# Antibody Fv mutants against ketosteroid isomerase

The target is ketosteroid isomerase from Sphingomonadaceae.

Target sequence (residues unprefixed): MKSARELSLASLDAVKSRQRELWLSLFADDAIVEDPVGQSPFDPAGKGHRGHEAIGRFYDMVVAQNTTFEYRIREWYACGNEVASAATFVISNAHATNQQVDLIIIHKANDEGKLTSLRAFWTFPSAD

Starting Fv (heavy chain H: and light chain L:, each numbered sequentially): VH: EVQLVQSGAEVKKPGASVKVSCKASGYTFTSVGIHWVRQAPGQGLEWIGYIKPENGETTYRRKFQGRVTMTADTSTSTVYMELSSLRSEDTAVYYCARREAELYTYAFHYWGQGTLVTVSS VL: DVQVTQSPSSLSASVGDRVTITCRSSQSSNFPFAPWFNSWYLHKPGKAPQLLIYEASRRASGVPDRFSGSGSGTDFTLTISSLQPEDFATYYCQQGHDNQRTFGQGTKVEIK

Co-folded model of the target and the binder:
């Protein structure tokens, strides 16, 4: 069974390679993606994207818009079926070239080798 | 119903100060910041800055730094903008504005009625 | 600081005309999701500004379908598909950046 750490890397690699169906296949049917965690333009209600349909819409809205995506894991710790990673993303799209986002990501896995939770801790610039 | 109601028109001499109020109602006063925008005659809209009523945090456009002070009174749900060392170029209609609290955007959904400040010798 | 430039500065048009106003920011957002920071306002003398478009392309509540917005990066467009008598006004683009706001200089739409 893939560990939370292995699934975390598989998830990031699927995003980098822009493989939508591979990425979705890593998630359990009832998984939740919070990226970023809390209220944001990507999640106005701040309740997360639950299930493959909602997670797929998040992919199409955000991930699919990247021209390039690179990541570097600065530090990580795994406990049980979870991993917390300090990471840097480098994103290019129609609006930005090689813009860095520093964040913490927590991935949680189940006993069937699927992600049940992805929580990415970063924020949009203050709207106030 | 969200409302932002501003104080009345002011006439000032160069070198004086003006303090414009913006009374908020119809929502939780501390939930979003209040911004100030002005328009001088024949000119465009100009953002001045904002205050977060929750903690008093302010951000001012560089042009106004040192001349503007924004404060909030949570007991009256009122924000104040004070502009000092007035010049004739400060003659303008001054607006308070805020975003929709349910939308995480930079846009201003609600505006006060405006306060005309006239600076003349 | 970010500068926001609208084009044209003014135009004359007739009722029923299609009107296009452009907005250019002097720099793209340092944040990869810049379209979320662009909005458009209508302003008439003696009235408060009225929000038309936010997040580059979303119409504010109660704004007629003839108003549409588009754009990405540093370039954004407001389109009025069929100008109505109440649409003669000054239009402002707004860009948000680093917890600040910058308005364009305005585009005055006048009756021909």
């Amino acid at each position: 069974m893939k560990s939370a750490r292995e699934l975390s890397l598989a998830s990031l690699d699927a995003v980098k390679s822009r493989q939508r169906e591979l990425w979705l296949s890593l998630f359990a049917d009832d998984a939740i993606v919070e990226d970023p965690v809390g209220q944001s333009p990507f999640d106005p209600a701040g309740k997360g994207h639950r299930g493959h349909e909602a997670i797929g819409r998040f992919y199409d809205m955000v991930v699919a818009q990247n021209t390039t995506f690179e990541y570097r894991i600065r530090e990580w710790y795994a406990c049980g079926n979870e991993v917390a990673s300090a990471a840097t993303f480098v994103i290019s799209n129609a609006h930005a070239t090689n813009q860095q986002v520093d964040l913490i990501i927590i991935h949680k896995a189940n006993d069937e080798g699927k992600l049940t939770s992805l929580r990415a801790f970063w924020t949009f610039p203050s709207a106030d | 119903e969200v409302q932002l109601v501003q104080s009345g028109a002011e006439v000032k001499k160069p070198g004086a100060s003006v303090k414009v109020s913006c009374k908020a109602s119809g929502y939780t006063f501390t939930s979003v910041g209040i911004h100030w925008v002005r328009q001088a005659p024949g000119q465009g809209l100009e953002w001045i800055g904002y205050i977060k009523p929750e903690n008093g945090e302010t951000t001012y456009r560089r042009k106004f730094q040192g001349r503007v002070t924004m404060t909030a009174d949570t007991s009256t749900s009122t924000v104040y903008m004070e502009l000092s060392s007035l010049r004739s170029e400060d003659t303008a209609v001054y607006y308070c504005a805020r975003r929709e609290a349910e939308l995480y955007t930079y846009a201003f959904h609600y505006w006060g009625q405006g306060t005309l400040v006239t600076v003349s010798s | 600081d970010v500068q926001v430039t609208q084009s044209p500065s003014s135009l004359s048009a007739s009722v029923g005309d299609r009107v296009t106003i452009t907005c250019r920011s002097s720099q793209s957002s340092n944040f990869p999701f810049a379209p979320w920071f662009n909005s458009w306002y209508l302003h008439k003398p003696g009235k408060a500004p009225q929000l038309l478009i936010y997040e580059a392309s979303r119409r504010a509540s109660g704004v007629p379908d003839r108003f549409s917005g588009s754009g990405s990066g540093t370039d954004f467009t407001l389109t009025i598909s069929s100008l109505q008598p109440e649409d003669f006004a000054t239009y402002y683009c707004q860009q948000g950046h680093d917890n600040q706001r910058t308005f364009g200089q305005g585009t005055k739409v006048e009756i021909k």

Every structure and binding effect described here is predicted by computation, and none has been measured at the bench.

## Around H:Tyr104

Mutant 1 combines H:p.Tyr104Pro with L:p.Pro35Leu, and predicted binding is weaker than for the starting design, which serves as the baseline. H:Tyr104 in CDR-H3 lies against Ser40, Pro41, Phe124 and Ala127, while L:Pro35 in CDR-L1 rests on His95. Proline removes the broad aromatic surface and restricts the backbone, which may explain the loss. The mutant has no reliable pose, so its new contacts are unknown.

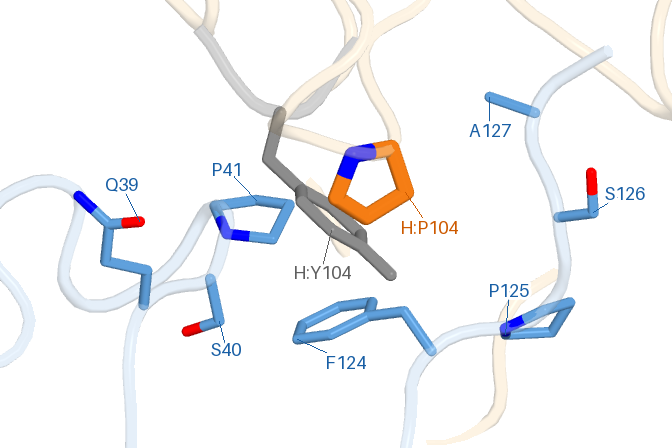
H:p.Tyr104Pro, with the old side chain in gray, the new one in orange, and target residues including Ser40, Pro41, Phe124 and Ala127 in blue. These views use one predicted model apiece and draw its polar contacts as dashes; the description keeps to bonds found in a majority of the models.

With H:p.Lys52Ile and H:p.Tyr104Phe, mutant 2 is computed to be unfavorable. H:Lys52 in CDR-H2 only grazes Ser126 and Asp128, but isoleucine removes a positive charge near that acidic end of the target. Phenylalanine keeps the ring at H:104 and drops the hydroxyl. Either loss could matter, and the complex is too uncertain to separate them.

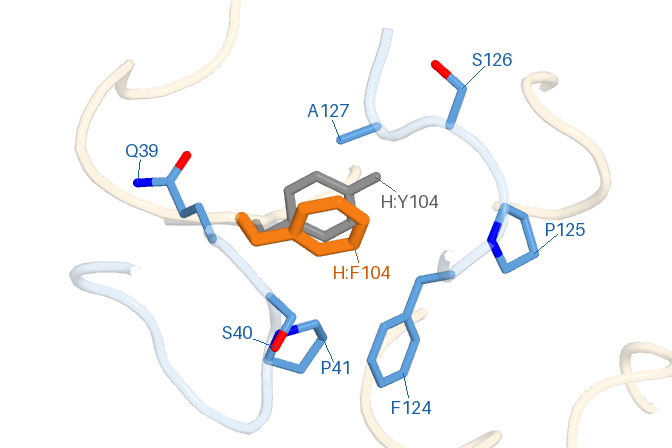
H:p.Tyr104Phe beside target Ser40, Pro41, Phe124 and Ala127.

Mutant 3 carries H:p.Tyr104Phe, L:p.Phe33Leu and L:p.Ala34Ser, and the modelled interface deteriorates. In the baseline, L:Phe33 sits in a hydrophobic patch formed by Phe42, Val62, Trp122 and Phe124, and L:Ala34 touches His95. Leucine may fill that patch less well, although no dependable pose shows this. H:Phe104, shared with mutant 2, is also a suspect.

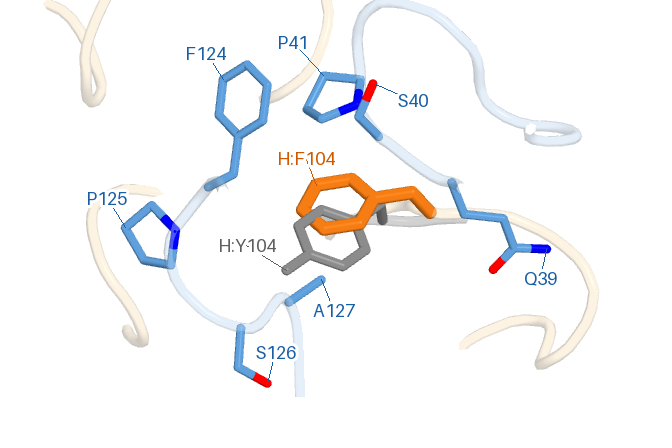
H:p.Tyr104Phe in mutant 3, with target Gln39 to Pro41 and Phe124 to Ala127.

## The loops facing the target's C-terminal tail

In mutant 4, H:p.Gly33Asp and H:p.Glu102Asp give weaker predicted binding. The backbone of H:Gly33 in CDR-H1 hydrogen-bonds to Asp128, whereas H:Glu102 in CDR-H3 hardly reaches Gln39. The mutant cannot be placed with confidence, but a new carboxylate beside Asp128 would plausibly be repelled.

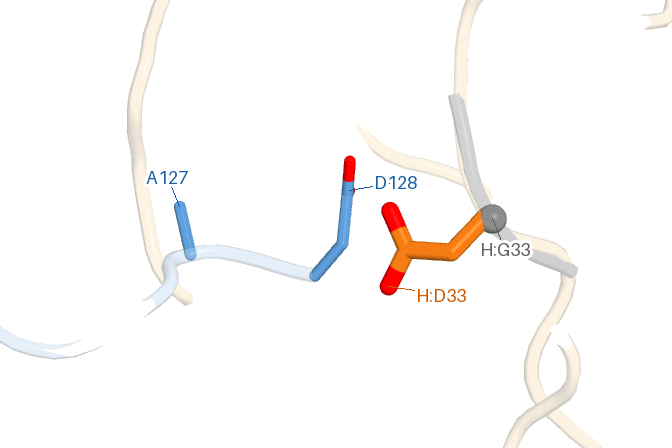
H:p.Gly33Asp laid onto the baseline pose, near target Ala127 and Asp128.

Mutant 5 pairs H:p.Gly33Arg with H:p.Thr105Pro and is computed to be unfavorable. H:Thr105 only brushes Ala127, and no trustworthy pose emerges for the new residues. Both charges at H:33 now accompany a loss, so the site may lack room for a side chain. Alternatively, proline may distort CDR-H3.

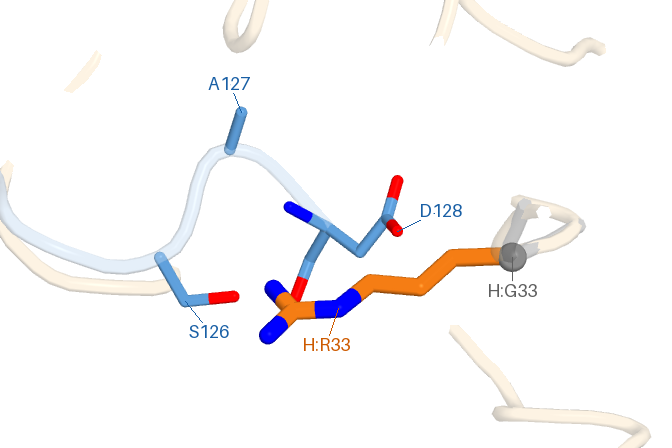
H:p.Gly33Arg overlaid on the baseline pose, with target Ser126, Ala127 and Asp128.

Mutant 6 introduces H:p.Thr105Val, L:p.Phe31Pro and L:p.Trp36Arg, and the modelled interface deteriorates. In baseline CDR-L1, L:Phe31 leans on Trp122, Phe124 and Pro125, and L:Trp36 covers Pro41 and Phe42. Stripping these rings from a nonpolar surface probably costs more than changing the marginal H:Thr105, though the mutant's binding geometry is unresolved.

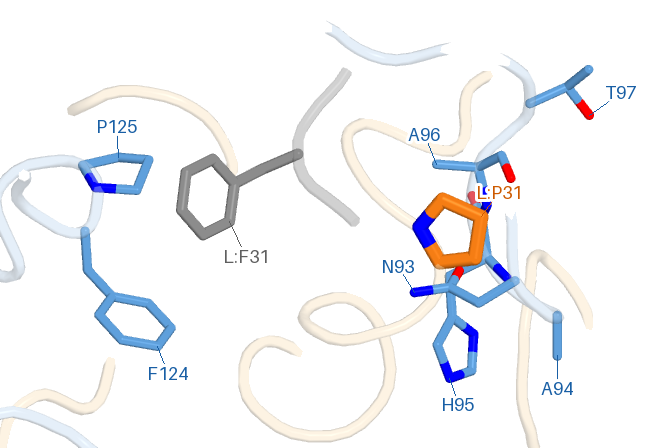
L:p.Phe31Pro laid onto the baseline pose, with target Asn93 to Thr97, Phe124 and Pro125.

For H:p.Arg99Leu with H:p.Tyr106Glu, mutant 7, predicted binding is weaker. Both CDR-H3 residues hold the tail: H:Arg99 touches Ala127 and forms a salt bridge with Asp128, while H:Tyr106 hydrogen-bonds to the backbone of Pro125 and Ser126. Leucine cannot make that bridge, and glutamate adds negative charge near an acidic terminus. Without a credible pose, this explanation remains an inference.

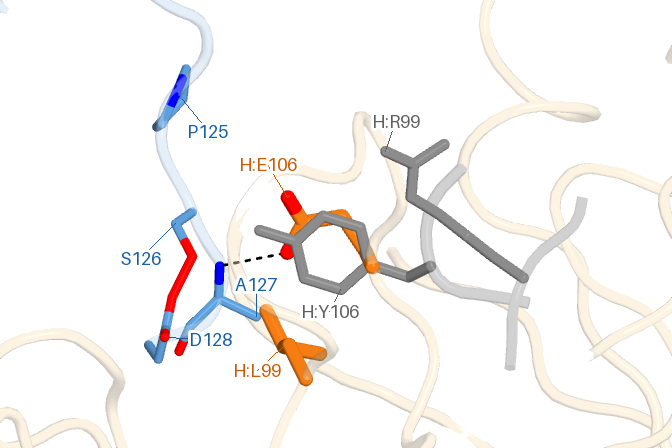
H:p.Tyr106Glu and H:p.Arg99Leu beside target Pro125 to Asp128.

Mutant 8, with H:p.Ser31Phe, H:p.Tyr104His and H:p.Tyr106Val, is computed to be unfavorable. H:Ser31 has no lasting contact with the target, so shrinking the two tyrosines that flank the tail seems the likelier cause. The new contacts cannot be assigned, and the starting design remains the baseline.

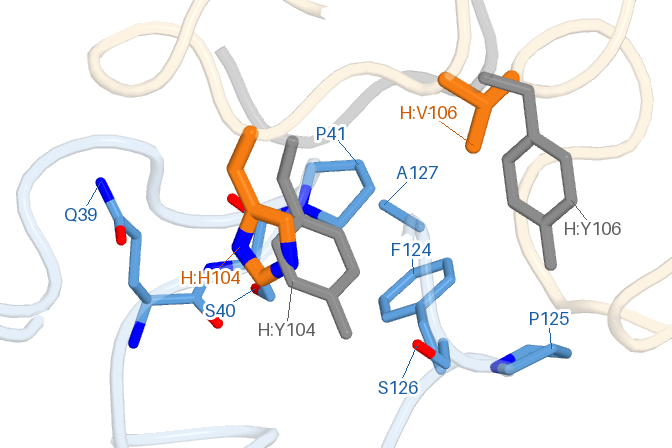
H:p.Tyr104His and H:p.Tyr106Val overlaid on the baseline pose, with target Gln39 to Pro41 and Phe124 to Ala127.

## CDR-L1 and its heavy-chain partners

Mutant 9 combines H:p.Tyr106Asp with L:p.Phe33Tyr, and predicted binding is much stronger. L:Tyr33 stays against Phe42, Val62 and Phe124, trades Trp122 for Ile91, and adds a hydrogen bond to Asn66. Tyrosine plausibly suits a hydrophobic patch with a polar rim. H:Asp106, in contrast, gives up the tyrosine's hydrogen bonds and only skims Ala127.

The pose also shifts. H:Lys52 gains a salt bridge to Asp128, L:Trp36 moves from Pro41 to His95, and L:Phe37 reaches Ser126, while H:Gly33 loses its bond to Asp128 and L:Pro35 leaves His95. Neither mutation can be credited alone, and both enter the new baseline.

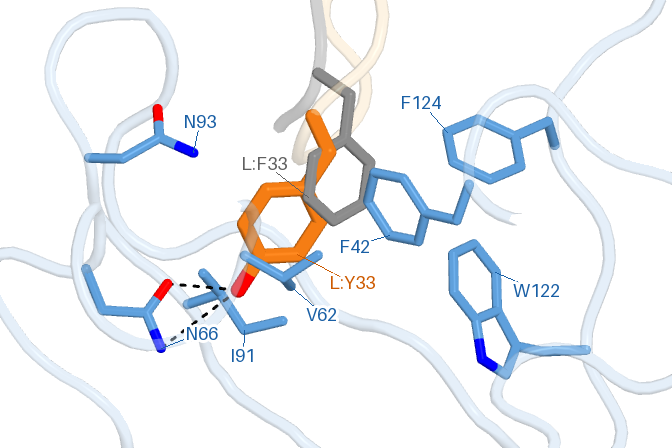
L:p.Phe33Tyr among target Phe42, Val62, Asn66, Ile91, Trp122 and Phe124.

In mutant 10, the reversions H:p.Asp106Tyr and L:p.Tyr33Phe come with L:p.Trp36His, and the modelled interface deteriorates sharply. In a shifted pose, H:Tyr106 regains a hydrogen bond to the Ser126 backbone. L:Phe33 contacts Phe42, Ile91 and Trp122 but has no hydroxyl to offer Asn66. Where L:Trp36 lies against His95 and hydrogen-bonds to it, the smaller, more polar L:His36 finds no stable partner. The light-chain losses probably outweigh the recovered bond.

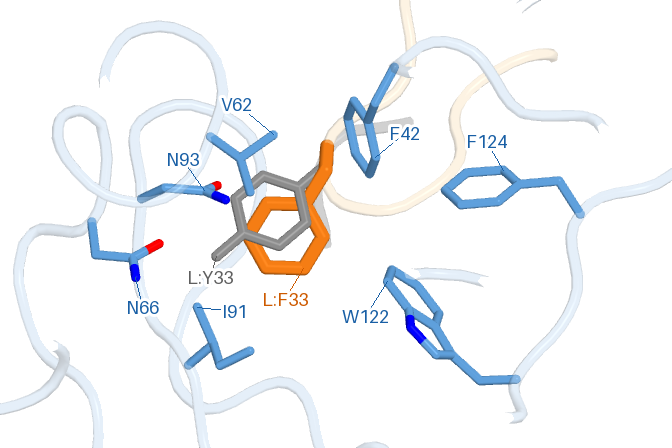
L:p.Tyr33Phe among target Phe42, Val62, Asn66, Ile91, Trp122 and Phe124.

Mutant 11 brings together H:p.Lys52Asn, L:p.Asn30Tyr and L:p.Asn99Tyr, a set computed to be unfavorable. H:Asn52 loses the salt bridge to Asp128. L:Tyr30 still touches Ala96 and Gln99 but lacks the asparagine's hydrogen bond to the His95 backbone, and L:Pro32 leaves Ile91. In CDR-L3, L:Tyr99 turns a glancing approach to Ser126 and Asp128 into closer packing, and H:Gly33 and H:His35 gain hydrogen bonds to Asp128. These additions apparently fail to repay the losses, though the contacts alone do not show why.

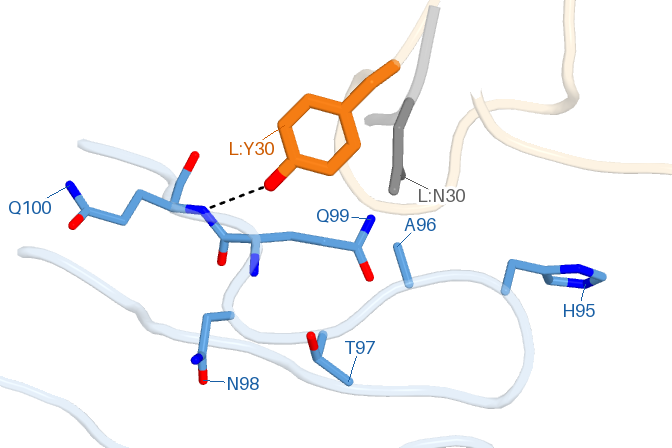
L:p.Asn30Tyr beside target His95 to Gln100.

With H:p.Asp106Tyr and L:p.Pro35Tyr in mutant 12, predicted binding is much weaker. Neither baseline residue offers much contact: H:Asp106 skims Ala127, and L:Pro35 has no consistent partner. Lost contacts therefore do not explain the result, and the mutant has no reliable pose. Replacing proline with a bulky ring next to L:Trp36 might disturb the shape of CDR-L1.

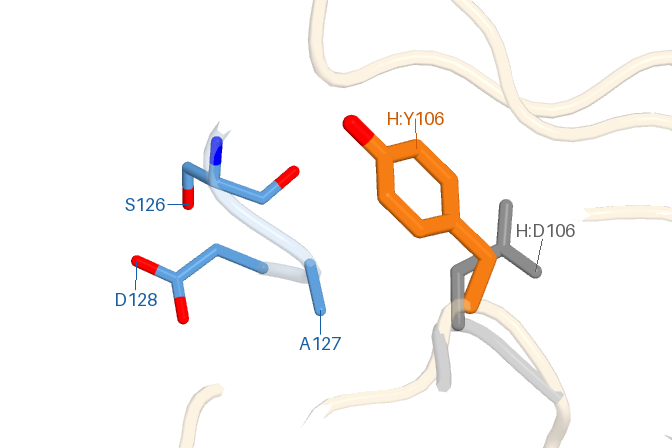
H:p.Asp106Tyr laid onto the baseline pose, near target Ser126, Ala127 and Asp128.

Mutant 13 carries L:p.Phe31Leu and L:p.Tyr33Asp and is computed to be strongly unfavorable. Baseline L:Phe31 nestles against Val101, Trp122, Phe124 and Pro125, and L:Tyr33 occupies the adjoining hydrophobic patch. Leucine offers less surface, and aspartate would be costly to bury there. These are plausible causes, although the new arrangement is uncertain. Mutant 9 remains the baseline.

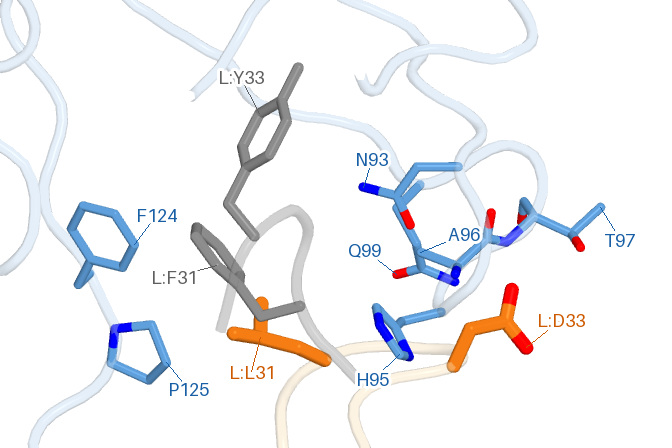
L:p.Phe31Leu and L:p.Tyr33Asp overlaid on the baseline pose, with target Asn93, His95, Gln99, Phe124 and Pro125.

Mutant 14 combines H:p.Asp106Tyr, L:p.Pro35Tyr and L:p.Trp36Phe, and the modelled interface improves greatly. L:Phe36 settles on Pro41, Phe42 and Phe124, while L:Tyr35 takes over the tryptophan's contact with His95. H:Tyr106 lies along Pro125 and Ala127 and hydrogen-bonds to the Pro125 backbone. As the pose shifts, H:Tyr50 bonds to the Asp128 backbone and H:Tyr104 exchanges Phe124 for Gln39 and Ser40. The H:Lys52 salt bridge is lost, as is the contact of H:Arg99 with Ala127.

Only L:p.Trp36Phe separates this design from mutant 12, so that mutation is decisive in this background. The smaller ring may let L:35 and L:36 each reach their own surface without crowding. All three mutations are kept.

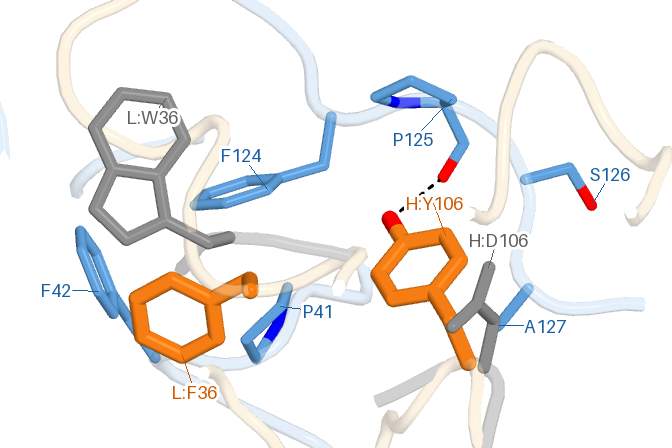
H:p.Asp106Tyr and L:p.Trp36Phe, with the previous binder laid onto the new pose, beside target Pro41, Phe42 and Phe124 to Ala127.

## The interface as a whole

Mutant 14 is the best design overall, with a confidently modelled interface and much stronger predicted binding than the start. Because H:106 returns to tyrosine, its net mutations are L:p.Phe33Tyr, L:p.Pro35Tyr and L:p.Trp36Phe.

Final Fv: VH: EVQLVQSGAEVKKPGASVKVSCKASGYTFTSVGIHWVRQAPGQGLEWIGYIKPENGETTYRRKFQGRVTMTADTSTSTVYMELSSLRSEDTAVYYCARREAELYTYAFHYWGQGTLVTVSS VL: DVQVTQSPSSLSASVGDRVTITCRSSQSSNFPYAYFFNSWYLHKPGKAPQLLIYEASRRASGVPDRFSGSGSGTDFTLTISSLQPEDFATYYCQQGHDNQRTFGQGTKVEIK

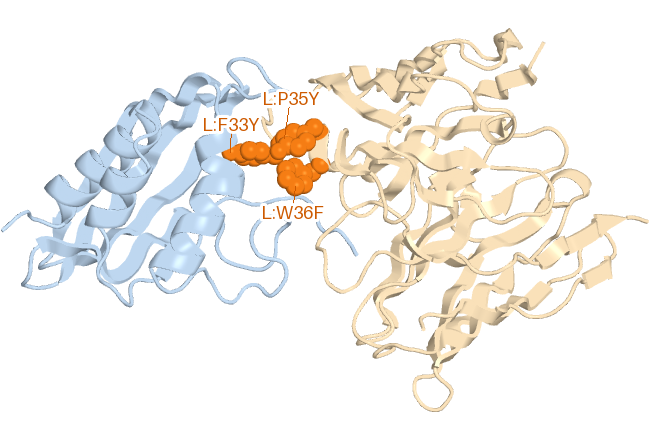
The whole final complex, with the target pale blue, the binder pale orange, and side chains that differ from the start as orange spheres.

The predictions favor an aromatic CDR-L1 over the target's hydrophobic face: L:Phe31 on Trp122 and Phe124, L:Tyr33 among Phe42, Ile91, Trp122 and Phe124, and L:Phe36 on Pro41, Phe42 and Phe124. The bond from L:Tyr33 to Asn66 is absent from the final model, so it appears dispensable. L:Tyr35 against His95 is favored alongside L:Phe36, but not alongside L:Trp36.

At the tail, the predictions favor glycine at H:33 and a positive H:Arg99 facing Asp128, with tyrosines at H:50, H:104 and H:106 supplying packing and hydrogen bonds to the target backbone. H:106 depends on context, since aspartate there also appears in an improved design. Although these changes occur only in combinations, the models argue against charged residues at H:33, L:33 or L:36, proline at H:104, H:105 or L:31, and the loss of H:Arg99 or H:Tyr104.